Client: How does a minibinder grip a surface that mixes hydrophobic patches, charged side chains and cysteine-rich loops? The target is a CopZ zinc binding domain-containing protein from Cyanophyceae.

Target: MSDCCTDPLTTAVQSHQHCPRNGAKGKPVPLITLKSLLVPGALAQLNAQQSYRFCASSDCPVVYFGADGQTFEIDRLKVPVFAKDPGPEVPVCYCFDWRRHQLQDPANRHAPDDIAAHIQAKCCGCEVNNPQGRCCLADVQSAIAVSSELSSK

Starting binder: QKKKKKKKKPKIFEIQNKLRKILAEAPVTEEEIFVFDVFSKTDKKLLTLEDPKEMIYLQLDLIEFLNKEGVLSEENFNKFYSELKEILKQ

Modelled complex:
């Protein structure tokens, strides 16, 4: 009798990549993003020895979650979170202060080109300024496309 | 002249990226919570400045502050200070 699985279990039931509230896969976020954007009380609870991921689900209050299951919700951030906030004043590009209502204005359709120029010059700060810790360009382009679709009526 | 300005901004942000990594690794203490606030505001302001001279002076103020608060070592302060002074001379 041979048993090729003597390990009691290597079940991957706990996934550090999935939001503990809703199970959706999160994207890695740099630690400096949390250090820059968490309010003081939440920053005091930050575990710098683990990695964190961003929860992008729009109907979930969790913004960040750690490998150990720790969470930080919307109210623990200094800024509103684009993925969670449908309002007109929310920044879509936090580095250069492009807000949702501004991107709806046809006069500002140059915004993606201006942002791309800064990125190509390596003069950006998305890790410090964007709650997602990543480039905002795709979100800016998406916000413009949604606005055009809505105003076609 | 355009060519020289184009070279200065990337070098300034090269230093800023090193500072971002240092802050990412720094321990979070009660005394250092406000340091992250000053850092993030200064980082945001560097993104909006157009004149490399103004950016360099702001970054010199930043590394002085970080050194005074114990977040930036004397060795790293002297290194970044020398680098920024060299960029300023160009």
């Amino acid at each position: 009798m041979s048993d090729c699985c003597t390990d009691p279990l290597t079940t991957a039931v706990q996934s550090h990549q999935h939001c503990p509230r809703n199970g959706a896969k999160g994207k890695p976020v740099p630690l400096i993003t949390l250090k820059s954007l968490l309010v003081p009380g939440a920053l005091a609870q930050l575990n710098a020895q683990q990695s964190y991921r961003f929860c992008a689900s729009s109907d979930c209050p969790v913004v960040y979650f750690g490998a150990d299951g720790q969470t930080f919700e919307i109210d623990r951030l200094k800024v509103p979170v684009f993925a969670k906030d449908p309002g007109p004043e929310v920044p879509v590009c936090y580095c250069f202060d492009w807000r949702r209502h501004q991107l709806q204005d046809p006069a500002n359709r140059h915004a993606p080109d201006d942002i791309a120029a800064h990125i190509q010059a390596k003069c950006c700060g998305c890790e410090v300024n964007n709650p997602q810790g990543r480039c905002c360009l795709a979100d800016v382009q998406s916000a413009i496309a949604v606005s055009s679709e809505l105003s076609s009526k | 002249q355009k060519k020289k300005k184009k070279k200065k901004k990337p070098k300034i942000f090269e230093i800023q990226n090193k500072l971002r990594k240092i802050l990412a690794e720094a321990p979070v203490t009660e005394e250092e919570i406000f340091v992250f606030d000053v850092f993030s505001k200064t980082d945001k302001k560097l993104l909006t400045l157009e004149d490399p001279k103004e950016m360099i002076y702001l970054q010199l103020d930043l590394i002085e502050f970080l050194n005074k608060e114990g977040v930036l070592s004397e060795e790293n302060f002297n290194k970044f200070y020398s680098e920024l002074k060299e960029i300023l001379k160009q």

Consultant: Every structure and outcome here is computed, with no experimental check.

Client: Take A24F+L47W. Binder Ala24 touches target Ile32 and Lys35; binder Leu47 touches target Cys95, Phe96, Cys124 and Gly125.

Consultant: The calculation strongly disfavors it. No reliable pose emerges; either ring may be too bulky.

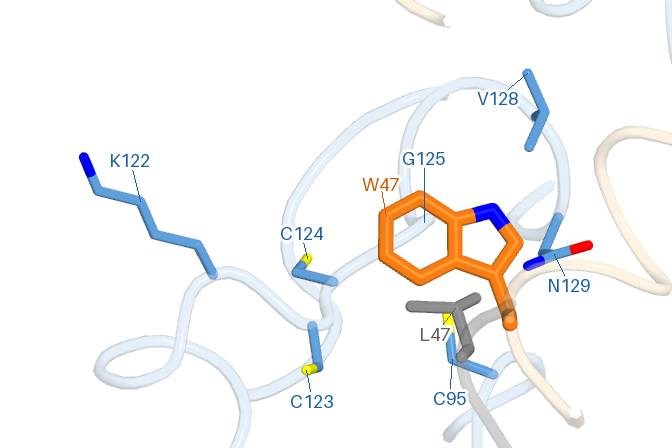
L47W near target Cys95 and Cys124, with the old side chain gray, the new orange and target residues blue. The close-ups each come from a single predicted structure, whose polar contacts are dashed; only those that persist from model to model count as bonds in the text.

Client: And A24V+F36G? Binder Phe36 rests against target Lys35 and Leu43.

Consultant: A large predicted loss, with the placement uncertain. Glycine probably sacrifices packing and helix stability, though valine may contribute.

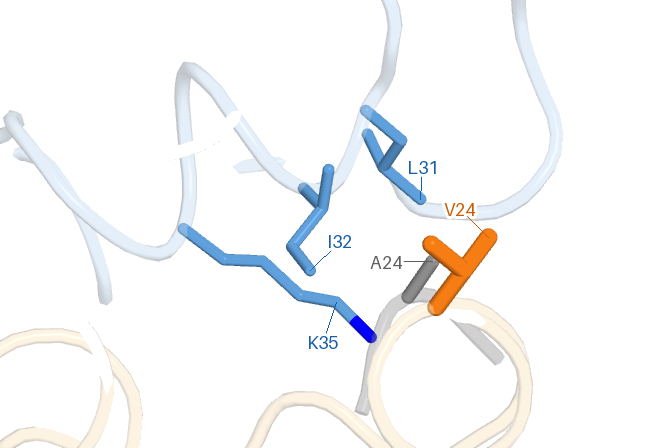
A24V beside target Leu31, Ile32 and Lys35.

Client: A24L+I33V? Binder Ile33 covers target Pro40, Leu43 and Ala44.

Consultant: It underperforms in silico. Valine keeps those partners and leucine adds target Leu31, but binder Lys44 loses its salt bridge to target Asp97, a possible cause.

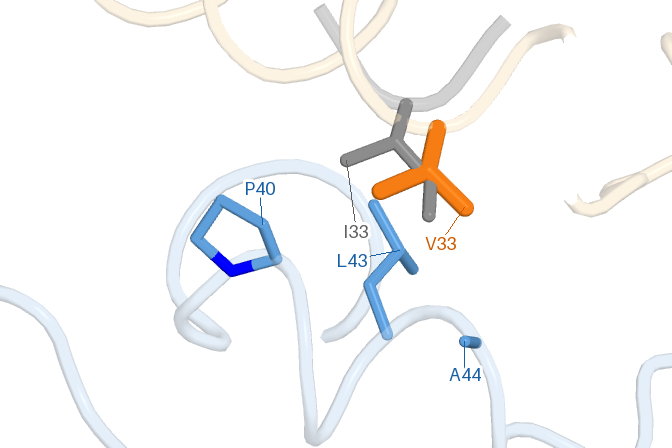
I33V against target Pro40, Leu43 and Ala44.

Client: K9G+R20D? Binder Lys9 touches target Cys123; binder Arg20 touches target Val128 and hydrogen-bonds to the target's Cys124 backbone.

Consultant: This is computed to be unfavorable. Glycine has no lasting contact, and aspartate only grazes target Ile32 and Val128, hydrophobic neighbors that probably suit its charge poorly.

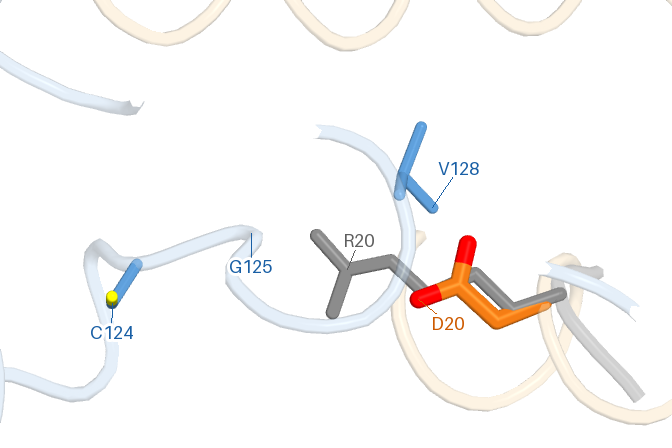
R20D near target Cys124 and Val128.

Client: S40N+L47H? Binder Ser40 sits against target Ser36.

Consultant: A predicted loss. Asparagine hydrogen-bonds to target Ser36 and the Val128 backbone, histidine to the target's Gly125 backbone. That may not compensate for binder Lys44 losing its bonds to target Asp97 and the Tyr94 backbone.

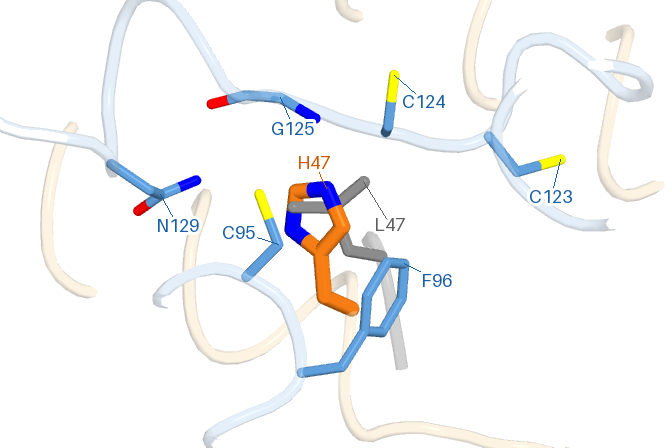
L47H beside target Cys95, Phe96 and Gly125.

Client: A26I+F36L? Ala26, in a binder loop, hydrogen-bonds through its backbone to target Lys35.

Consultant: The calculation disfavors it. That bond survives, but leucine misses target Leu43, suggesting insufficient reach, and binder Lys44 again loses both polar links.

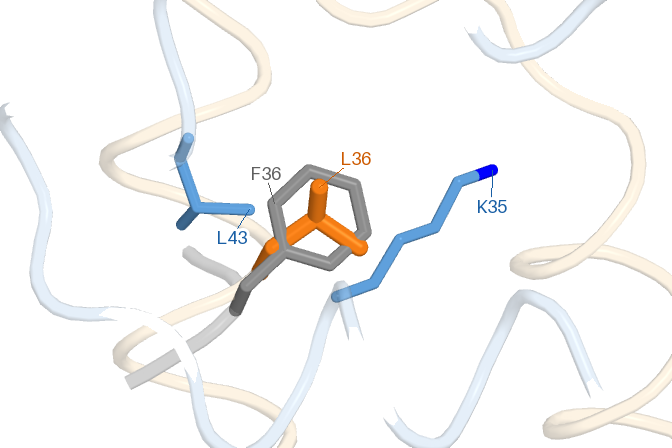
F36L near target Lys35 and Leu43.

Client: Q1N+K4L? Neither residue, at the binder's N-terminal end, steadily touches the target.

Consultant: This variant outperforms the start in silico and becomes the baseline. Neither replacement engages the target, so direct contacts don't explain the gain.

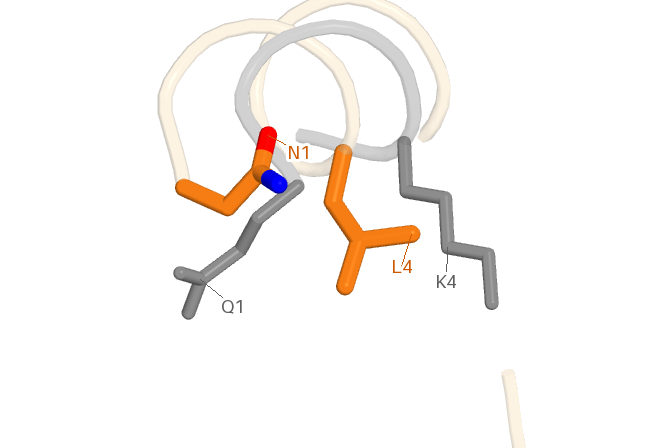
Q1N+K4L, with the old binder laid onto the new pose and no target residue close enough to draw.

Client: P10M+F13H? In this baseline, binder Pro10 and Phe13 both touch target Cys123.

Consultant: It is strongly disfavored by the calculation. The binder shifts, with methionine against target Phe96 and His118 and histidine against target Phe96 and Asp97. Hydrogen bonds vanish elsewhere, so the original pair may help position the first helix.

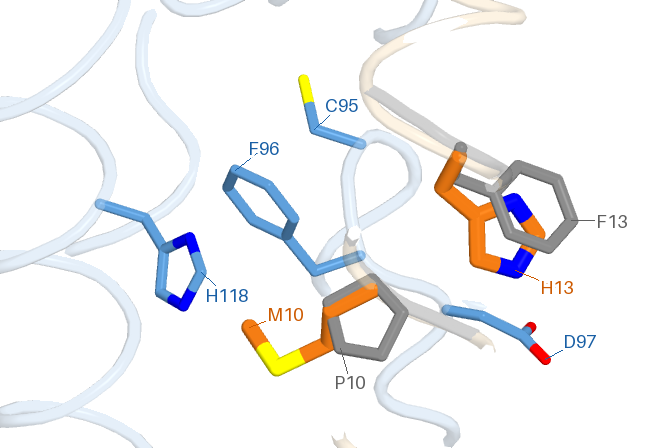
P10M+F13H near target Phe96, Asp97 and His118, with the old binder laid onto the new pose.

Client: L23F+F39M? Binder Leu23 bonds through its backbone to target Lys35; binder Phe39 brushes target Val128.

Consultant: The pair underperforms in silico. The backbone bond persists, but methionine finds no steady partner. Losing the binder's Asp43 hydrogen bond to target Asn129 and its Lys44 salt bridge may matter.

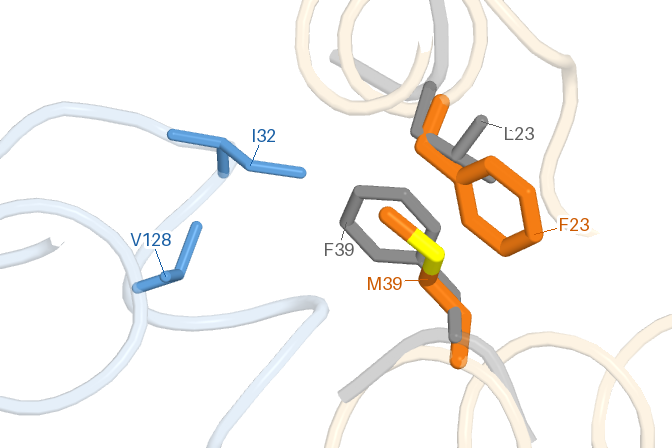
L23F+F39M with target Ile32 and Val128.

Client: D37N+L47F? Binder Asp37 forms a salt bridge with target Lys78.

Consultant: That is computed to be unfavorable. The bridge becomes a hydrogen bond, and phenylalanine adds target Gly125. Lost charge pairing could be responsible, as could lost hydrogen bonds from binder Asp43 and Lys44.

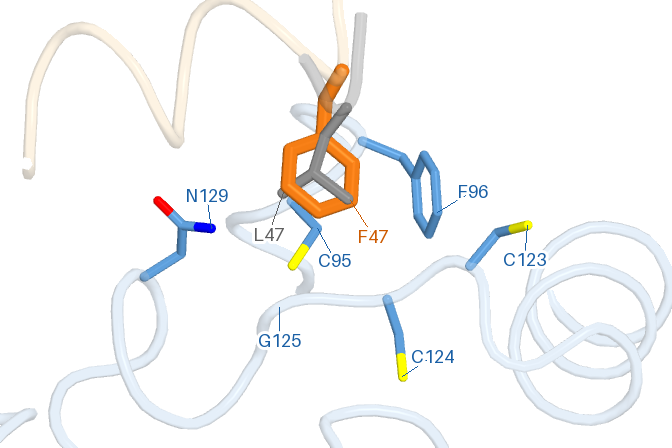
L47F beside target Cys95, Phe96 and Gly125.

Client: R20K+E25S? Binder Arg20 still bonds to target Cys124, while binder Glu25 skims target Lys35.

Consultant: The predicted loss is large. Although lysine preserves the charge, there is no dependable pose from which to read a cause.

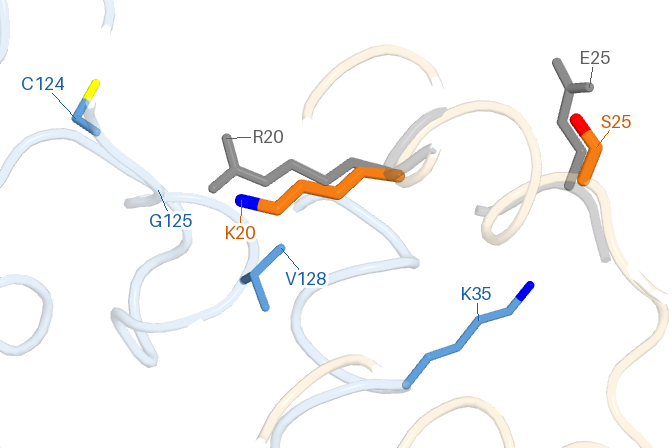
R20K+E25S laid onto the earlier pose, near target Lys35, Cys124 and Val128.

Client: F13W+I33V, changing the contacts with target Cys123 and the target's Leu43 patch?

Consultant: It underperforms badly in silico. Tryptophan adds target Lys122 and valine keeps its partners, but binder Pro10 leaves target Cys123 and binder Asp43 loses its hydrogen bond. The larger ring may disturb the fit.

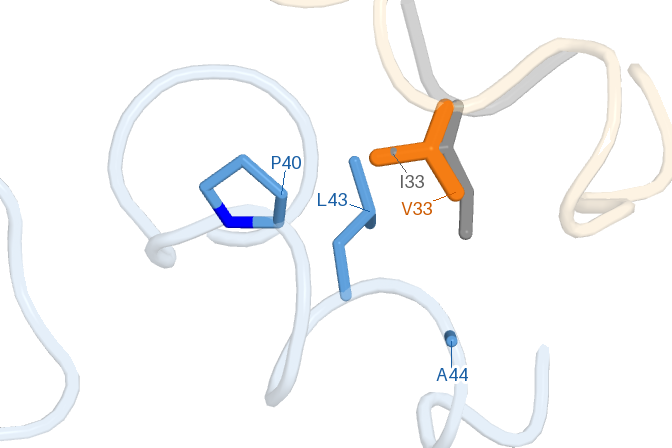
I33V facing target Pro40, Leu43 and Ala44.

Client: V28L+F36T? Both original binder residues lie against target Lys35 and Leu43.

Consultant: The calculation heavily disfavors this. Leucine reaches target Leu46, and both replacements keep target Lys35 but leave Leu43, probably uncovering useful hydrophobic surface.

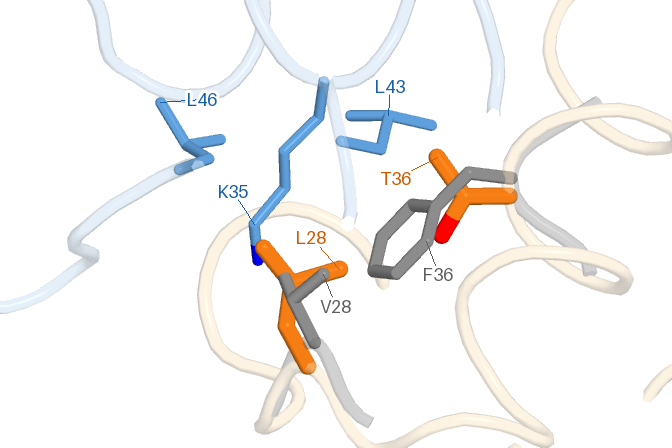
V28L+F36T with target Lys35, Leu43 and Leu46.

Client: E25K+V28A, at two binder positions beside target Lys35?

Consultant: A steep predicted loss. Alanine only grazes target Leu43 and may be too small; the new lysine brushes target Lys35 and might repel it.

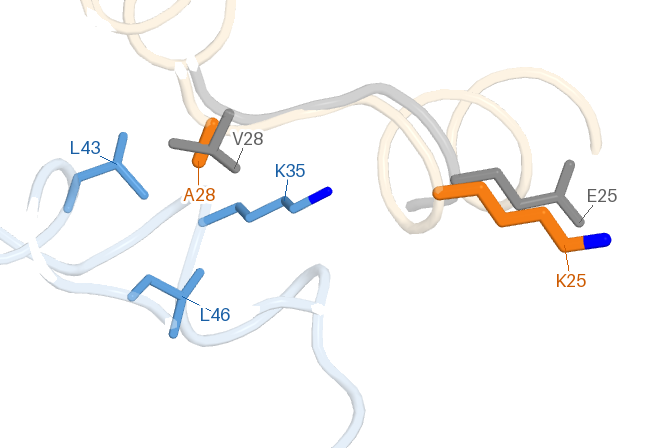
E25K+V28A near target Lys35 and Leu43.

Client: R20T+A24N? Binder Arg20 meets target Cys124 and Val128; binder Ala24 meets target Ile32 and Lys35.

Consultant: The calculation favors it, and both changes join the baseline. Threonine gives up the bond to target Cys124 but nestles against Ile32 and Val128. Asparagine keeps alanine's contacts and hydrogen-bonds to the target's Leu31 and Ile32 backbone, while binder Phe39 settles onto target Val128. Closer packing and satisfied backbone groups plausibly help, though neither change is isolated.

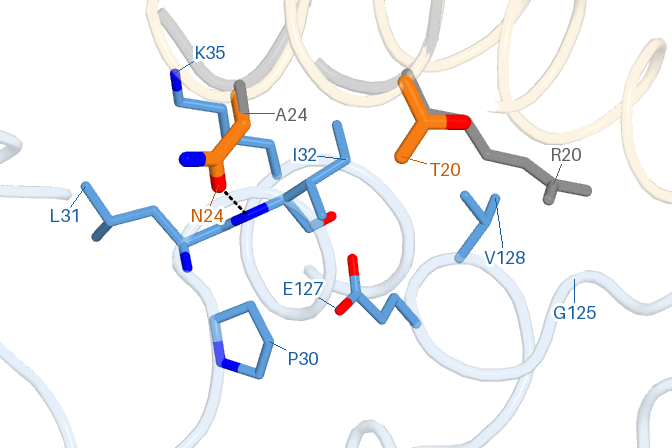
R20T+A24N beside target Leu31, Ile32, Lys35 and Val128.

Client: S40A+E86D? Binder Ser40 touches target Ser36; binder Glu86 has no lasting target contact.

Consultant: It is essentially neutral in silico, so the baseline stays. Alanine still touches target Ser36, suggesting the binder's hydroxyl is dispensable.

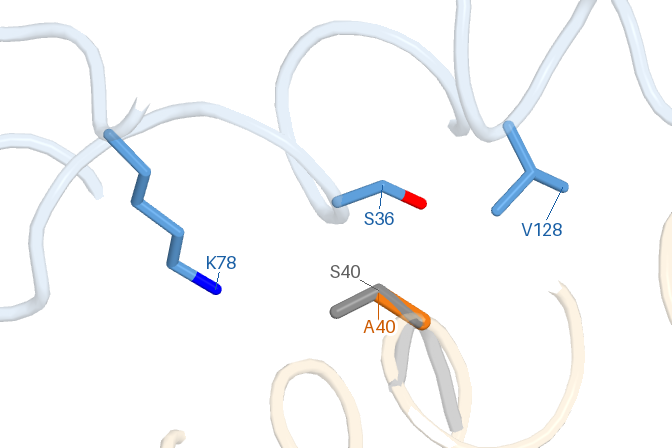
S40A near target Ser36, Lys78 and Val128.

Client: A26N+L47I? Binder Ala26 bonds to target Lys35; binder Leu47 now touches target Cys95, Phe96 and Cys124.

Consultant: It is computed to be highly unfavorable, with no trustworthy placement. Isoleucine's branching near the backbone might fit poorly, or asparagine might alter the loop.

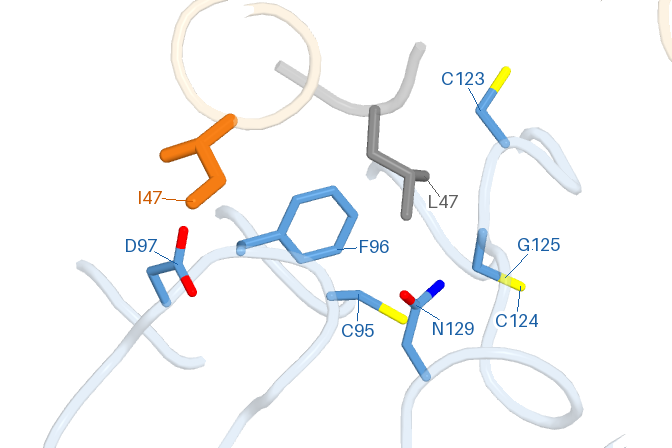
L47I laid onto the earlier pose, near target Cys95, Phe96 and Cys124.

Client: F13T+I33F? Binder Phe13 still meets target Cys123, and binder Ile33 meets target Pro40, Leu43 and Ala44.

Consultant: It falls far below the baseline in silico. The pose is unresolved, so lost packing at one site and crowding at the other are only guesses.

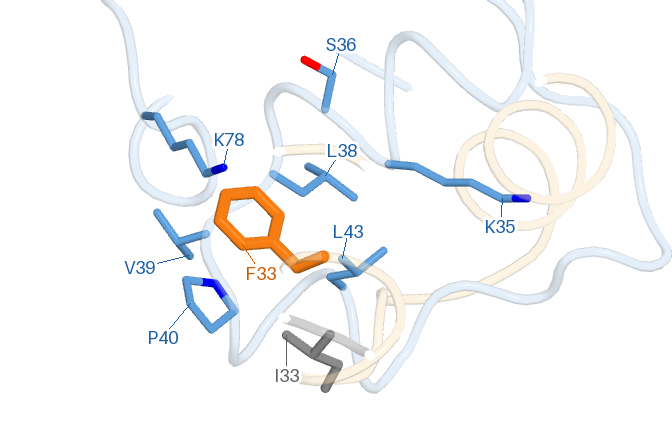
I33F laid onto the earlier pose, near target Pro40 and Leu43.

Client: Which design comes out best?

Consultant: The one carrying Q1N+K4L+R20T+A24N, which far outperforms the start in silico and has a confidently predicted interface: NKKLKKKKKPKIFEIQNKLTKILNEAPVTEEEIFVFDVFSKTDKKLLTLEDPKEMIYLQLDLIEFLNKEGVLSEENFNKFYSELKEILKQ

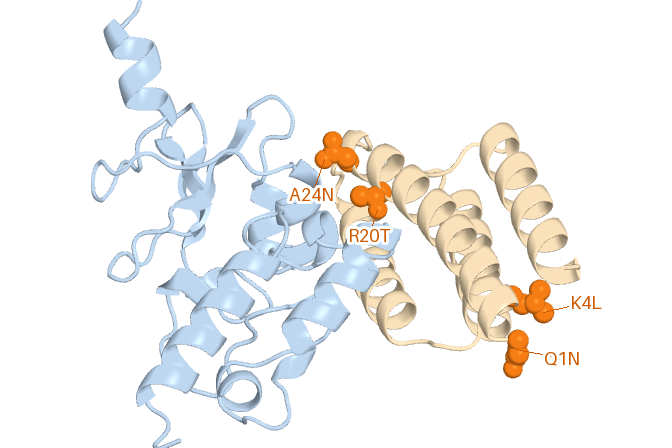
The whole final complex, with the target pale blue, the binder pale orange and changed side chains as orange spheres.

Client: What does this target want from a binder?

Consultant: The predictions favor closely fitted hydrophobic side chains: binder Val28, Ile33 and Phe36 around target Leu43, binder Phe13 on target Cys123, and binder Leu47 against target Cys95, Phe96 and Cys124. Near target Ile32, they favor the binder's compact Thr20 together with Asn24, whose amide can bond to backbone.

They also favor keeping the polar links: backbone at binder positions 23, 24 and 26 to target Lys35, binder Asp37 to target Lys78, binder Asp43 to target Asn129, and binder Lys44 to target Tyr94 and Asp97.

They argue against resizing the hydrophobic anchors or trading salt bridges for extra contacts. Because every variant pairs two changes, each single-position preference remains an inference.